# A helical minibinder against an SRPBCC domain protein

The starting design was a 64-residue minibinder, two helices joined by a loop, set against an SRPBCC domain-containing protein.

Target sequence: MPTITAEIIINGKPEKVREHFLKLENHSNWNPFFTKVSMYKKKDATATEVQPGDRLEIEMKPEGWSSSTMMYPRVLANTVTEFVWKGDLIFSWIFSGTHSFVFMPQANDEGKIAYTRLVQSETFSGVLVPLLTWMGLFSSTEKSFHALNEALKEQVEQLE

Starting binder: EFSEEILEFLEFFLNELERVYEYAEEYAKENPDESDQAKSFLNFLEIMMEFVREQKKKYKKRAR

Helix 2 made most of the contacts. Near the loop, its Asp36 and Gln37 lay against the target's Tyr72, with Asp36 also hydrogen-bonded to target Tyr40. Further along, its Phe41, Phe44, Met48 and Phe51 covered a hydrophobic surface running from target Leu89 and Ile90 to Trp134 and Met135. Helix 1 reached both ends of that surface through Leu10, Phe13 and Tyr27.

All structures here were modeled, and every verdict on binding is a prediction drawn from those models, with nothing measured. Each trial edited the current lead, the best binder up to that point, and was compared with it.

## Helix 2 near the target's Tyr40 and Leu89

Trial 1 put histidine in place of Asp36 and came out far behind in the prediction. The aspartate's hydrogen bond to target Tyr40 may have mattered, but the variant could not be placed reliably, so its contacts offered no explanation.

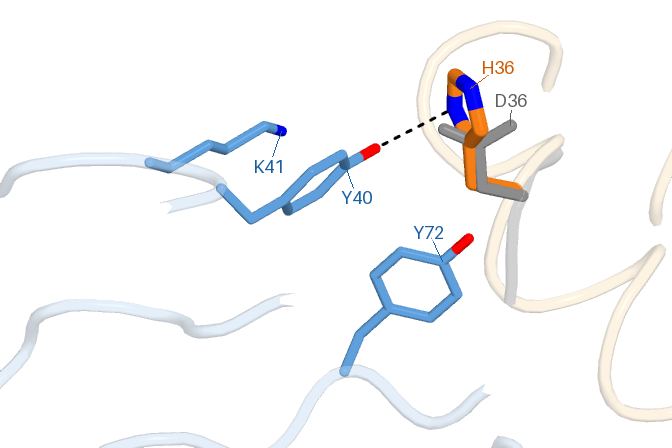
Histidine in place of Asp36 near target Tyr40, Lys41 and Tyr72, with the old side chain gray, the new one orange and the target blue. These views use one predicted model apiece and draw its polar contacts as dashes; some don't hold up in repeat predictions, and the text doesn't count them.

Trial 2, alanine in place of Phe41, came out ahead and became the current lead. Alanine still touched target Leu89 and Ile90, though not Ile94. Meanwhile, the binder's Phe9, Phe13 and Leu17 picked up target Trp134, Pro130 and Leu128, respectively. Removing the ring probably let helix 1 settle closer.

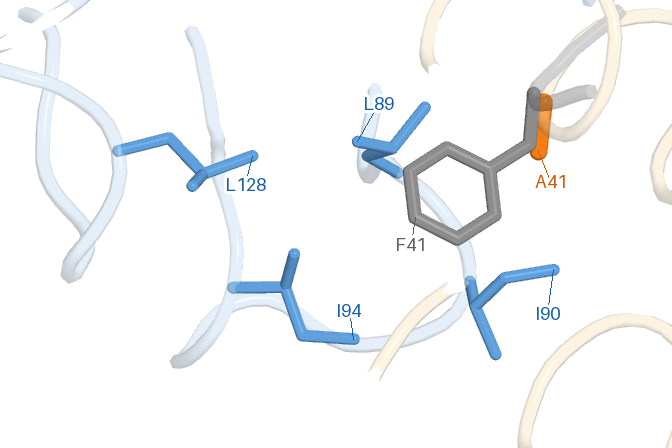
Alanine in place of Phe41, with target Leu89, Ile90, Ile94 and Leu128.

Trial 3 combined serine in place of Gln37 with prolines in place of Ala41 and Phe51, and the prediction put it far behind. All three original residues had touched the target, and the variant had no trustworthy binding arrangement. Proline lacks the backbone hydrogen that a helix needs, so disruption of helix 2 was a likely cause.

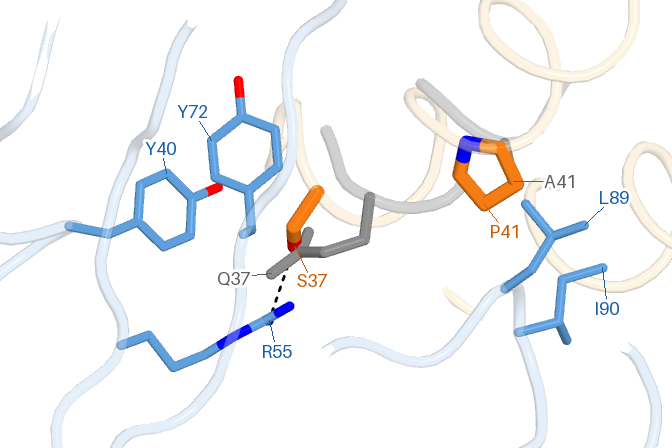
Serine in place of Gln37 and proline in place of Ala41, with target Tyr40, Arg55, Tyr72, Leu89 and Ile90.

With tryptophan in place of Asp36, trial 4 also fell far behind. The indole kept the hydrogen bond to target Tyr40 and reached Arg55, but the binder's Glu34 lost its salt bridge to that arginine. A bulky ring may have disturbed this polar patch.

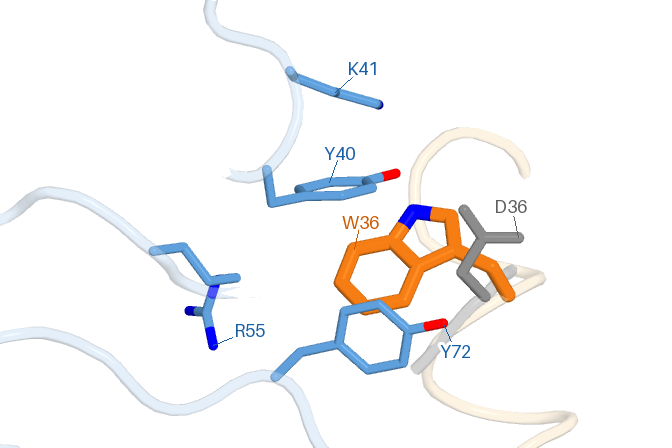
Tryptophan in place of Asp36, with target Tyr40, Lys41, Arg55 and Tyr72.

Trial 5 put phenylalanine in place of Asp36, tyrosine in place of Leu45 and valine in place of Phe51, and came out behind. The new tyrosine hydrogen-bonded to the backbone of target Leu89. However, phenylalanine could not supply the bond to target Tyr40, and valine gave up target Leu131 and Trp134, keeping only Met135. Either loss could have outweighed the gain.

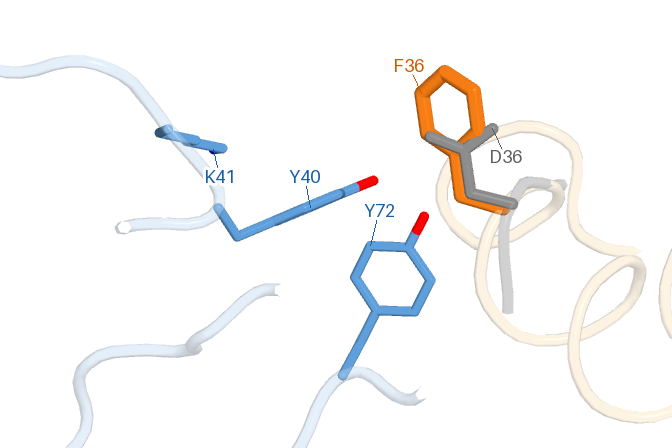
Phenylalanine in place of Asp36, with target Tyr40, Lys41 and Tyr72.

## The hydrophobic surface and its edges

Trial 6 carried asparagine in place of Tyr23, threonine in place of Asp36 and glutamine in place of Met48. It landed far behind in the prediction. Asparagine let go of target Ile90 and Phe91, and threonine lost Tyr40. Methionine had nestled among target Leu128, Leu131, Leu132 and Met135, whereas glutamine reached only Met135. Polar amides probably suited these greasy sites poorly, though no edit was tested alone.

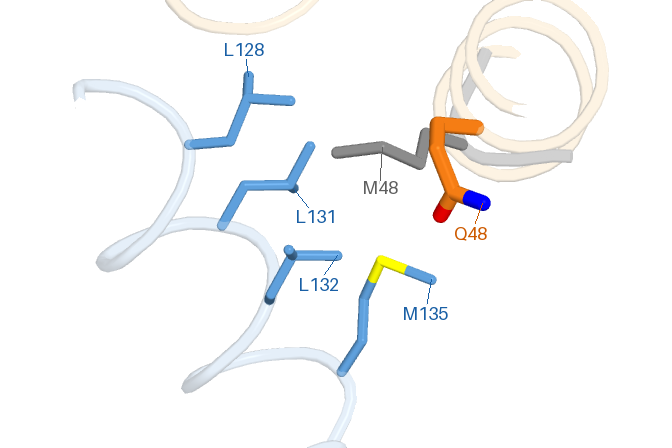
Glutamine in place of Met48, with target Leu128, Leu131, Leu132 and Met135.

Valine in place of Gln55 left trial 7 behind the current lead. It made fuller contact with target Trp134, yet helix 1 lost touch with target Pro130, Leu128 and Ile90. A β-branched residue, less comfortable in a helix, may have shifted how the binder sat.

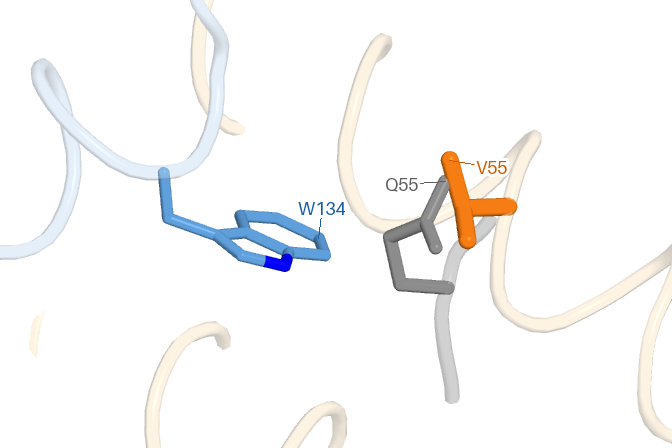
Valine in place of Gln55, beside target Trp134.

In trial 8, isoleucine in place of the loop's Glu34 came out behind. The salt bridge to target Arg55 disappeared, as did the backbone hydrogen bond between binder Asp33 and target Lys41. Isoleucine found no lasting contact, suggesting that the loop had lost a polar anchor for little return.

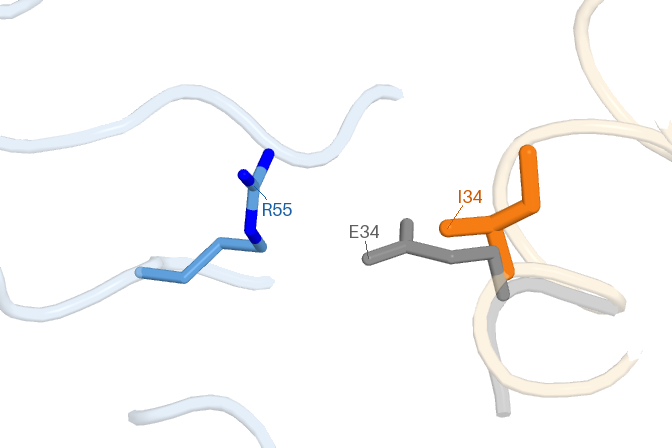
Isoleucine in place of Glu34, near target Arg55.

Trial 9 put methionine in place of Phe9, leucine in place of Phe13 and lysine in place of Ala24. The prediction was about level, and the edits were not kept. Methionine left target Trp134, leucine retained Leu131 but not Leu128 or Pro130, and lysine still touched Ile90. The thinner contacts did not explain the tie.

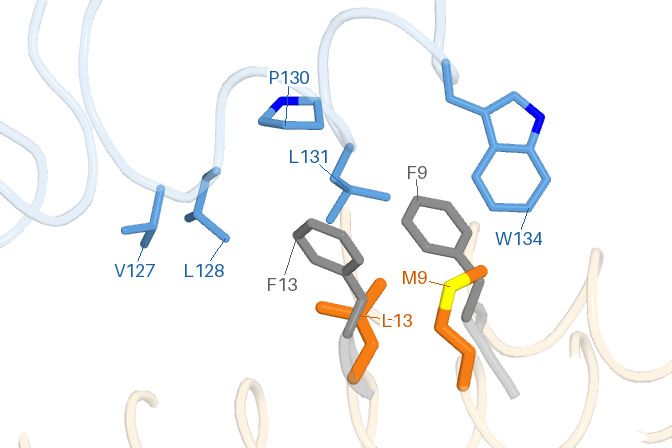
Leucine in place of Phe13 and methionine in place of Phe9, with target Val127, Leu128, Pro130, Leu131 and Trp134.

Glutamine in place of the loop's Asp33, in trial 10, made little difference and was set aside. The backbone hydrogen bond to target Lys41 went, so it was apparently dispensable.

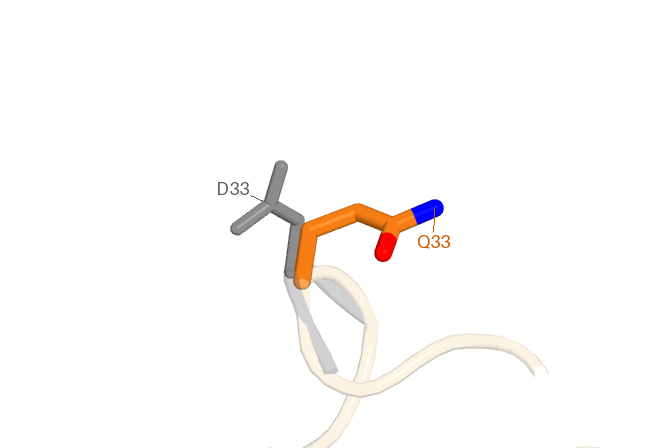
Glutamine in place of Asp33, with no target residue close enough to draw.

Trial 11, serine in place of Leu10, moved ahead in the prediction and was carried forward. Leucine had rested against target Trp134, which serine only grazed, but the binder's Ile6 and Phe13 now met that ring. The smaller side chain seemed to make room for its neighbors on helix 1.

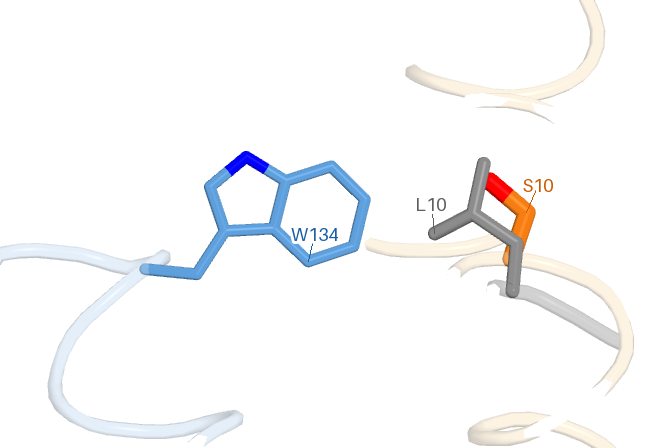
Serine in place of Leu10, beside target Trp134.

## The patch around the target's Arg55

Trial 12 brought isoleucine in place of Val20, arginine in place of Asp36 and glutamate in place of Gln37. It came out ahead and became the current lead. On helix 1, isoleucine added target Leu128 to the existing contact with Ile94. Arginine stayed against target Tyr40 and Tyr72 and formed a salt bridge with Glu57. Glutamate took over the hydrogen bond to target Tyr40 and paired with Lys41 and Arg55, while binder Glu34 lost its own bridge. Better charge matching was a plausible explanation, but the three edits shared the credit.

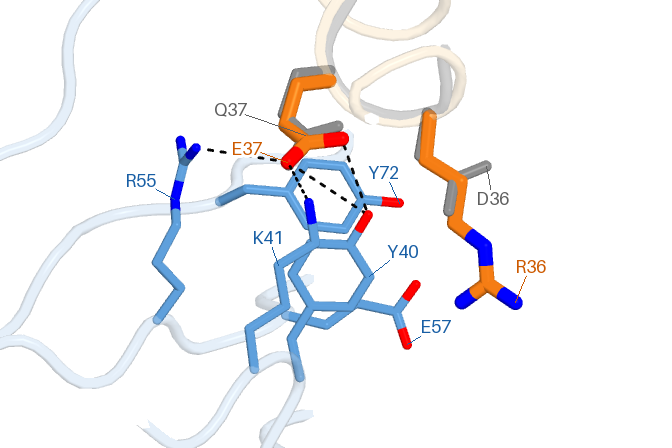
Glutamate in place of Gln37 and arginine in place of Asp36, with target Tyr40, Lys41, Arg55, Glu57 and Tyr72.

## Around the target's Phe91 and Trp134

Methionine in place of Phe9, valine in place of Tyr27 and isoleucine in place of Phe51 sent trial 13 far behind. Methionine leaned on target Trp134, but isoleucine lost that residue and valine lost target Phe91. The binder's Phe44 and Met48 also slipped off target Leu132 and Leu128, respectively. The shorter, branched side chains probably could not span what the aromatic rings had covered.

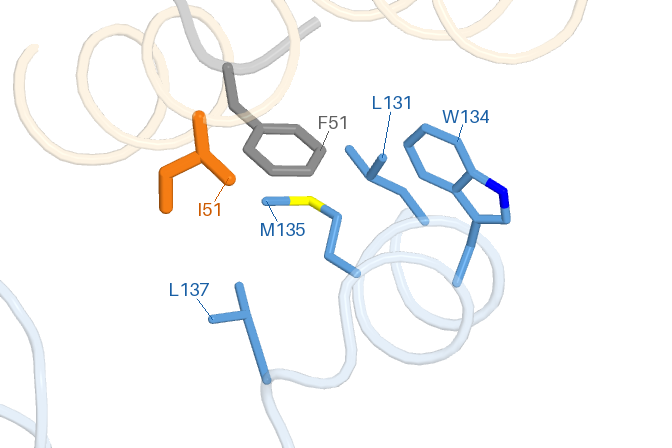
Isoleucine in place of Phe51, with target Leu131, Trp134, Met135 and Leu137.

Trial 14 put leucine in place of both Glu16 and Ile20, and isoleucine in place of Tyr23. This set came out ahead and was kept. Leu16 brushed target Val127 and Leu128, where glutamate had made no steady contact. Leu20 added target Trp93, and Ile23 held Phe91 and Trp93 while releasing Ile94. The salt bridge from binder Glu34 to target Arg55 also returned. Together, these aliphatic residues may have given helix 1 a better-fitting hydrophobic face.

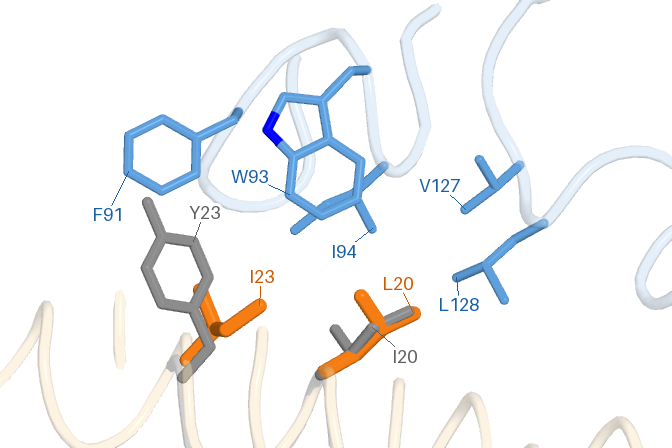
Leucine in place of Ile20 and isoleucine in place of Tyr23, with target Phe91, Trp93, Ile94, Val127 and Leu128.

## Along the two helices

With glutamine in place of Lys56, trial 15 drew about level, and the current lead stayed. Neither side chain engaged the target from this spot late in helix 2.

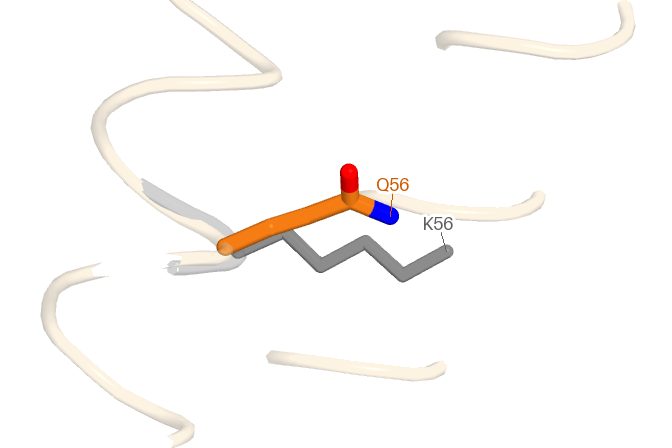
Glutamine in place of Lys56, with no target residue near enough to show.

Threonine in place of Phe9 left the prediction essentially unchanged in trial 16 and was not adopted. Both residues merely skimmed target Trp134, so the ring seemed to add little.

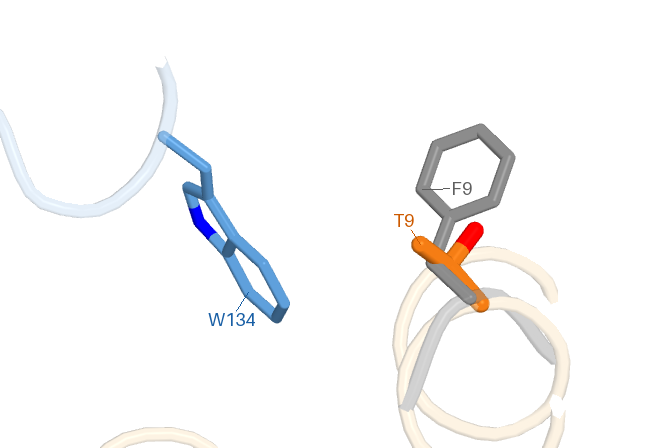
Threonine in place of Phe9, near target Trp134.

Trial 17 combined glycine in place of Leu20, tyrosine in place of Phe44 and proline in place of Ile47, and came out far behind. Glycine abandoned target Trp93, Ile94 and Leu128. Tyrosine kept target Leu89 and gained Thr69, but lost Trp65, Phe95 and Leu132, perhaps because its hydroxyl resisted burial. Ile47 had hardly touched the target, but proline there, like glycine at 20, may have destabilized its helix.

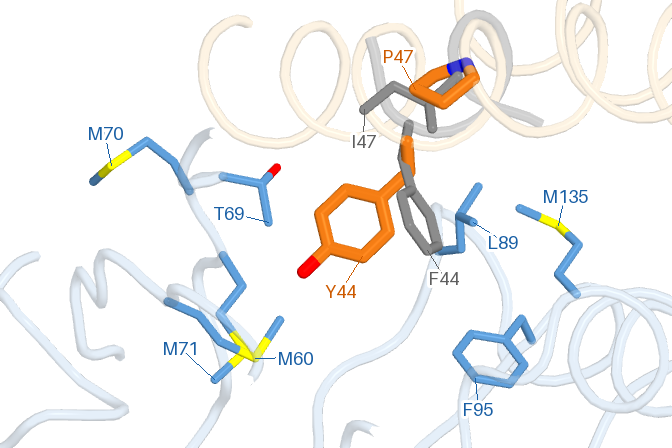
Tyrosine in place of Phe44 and proline in place of Ile47, with target Met60, Thr69, Met70, Met71, Leu89, Phe95 and Met135.

## What this target wants

The best design came from trial 14 and finished far ahead of the start, with a confidently predicted interface. Its new residues were Ser10, Leu16, Leu20, Ile23, Arg36, Glu37 and Ala41.

Final binder: EFSEEILEFSEFFLNLLERLYEIAEEYAKENPDESREAKSALNFLEIMMEFVREQKKKYKKRAR

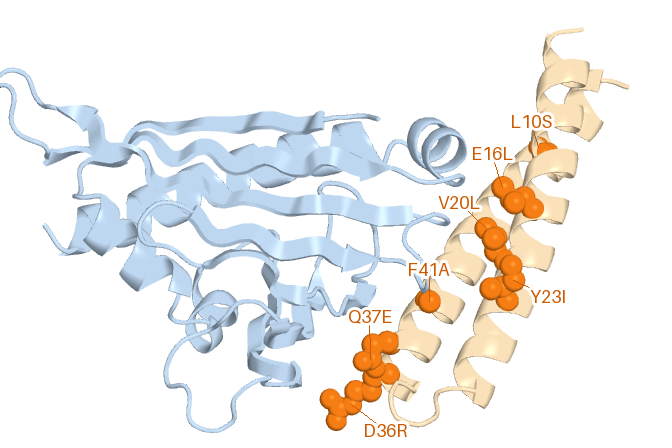
The final complex, with the target pale blue, the binder pale orange and side chains that differ from the start as orange spheres.

The predictions favored a broad hydrophobic face. On helix 2, the binder's Phe44, Met48 and Phe51 covered the target's Leu89, Phe95 and the stretch from Leu128 to Met135. On helix 1, aliphatic residues at 20 and 23, with Tyr27, covered the target loop from Ile90 to Ile94. Support for these choices came from combined edits, whereas single edits pointed to small side chains at binder positions 10 and 41.

At the polar end, the models favored matched charges, with binder Arg36 facing target Glu57, and binder Glu34 and Glu37 facing the patch formed by target Lys41 and Arg55. Binder positions 9, 33 and 56 tolerated the polar substitutions tried. The predictions argued against rings at 36, isoleucine at 34 and valine at 55 and, less directly, against helix-breaking residues, polar groups at 44 or 48, and smaller side chains at 51.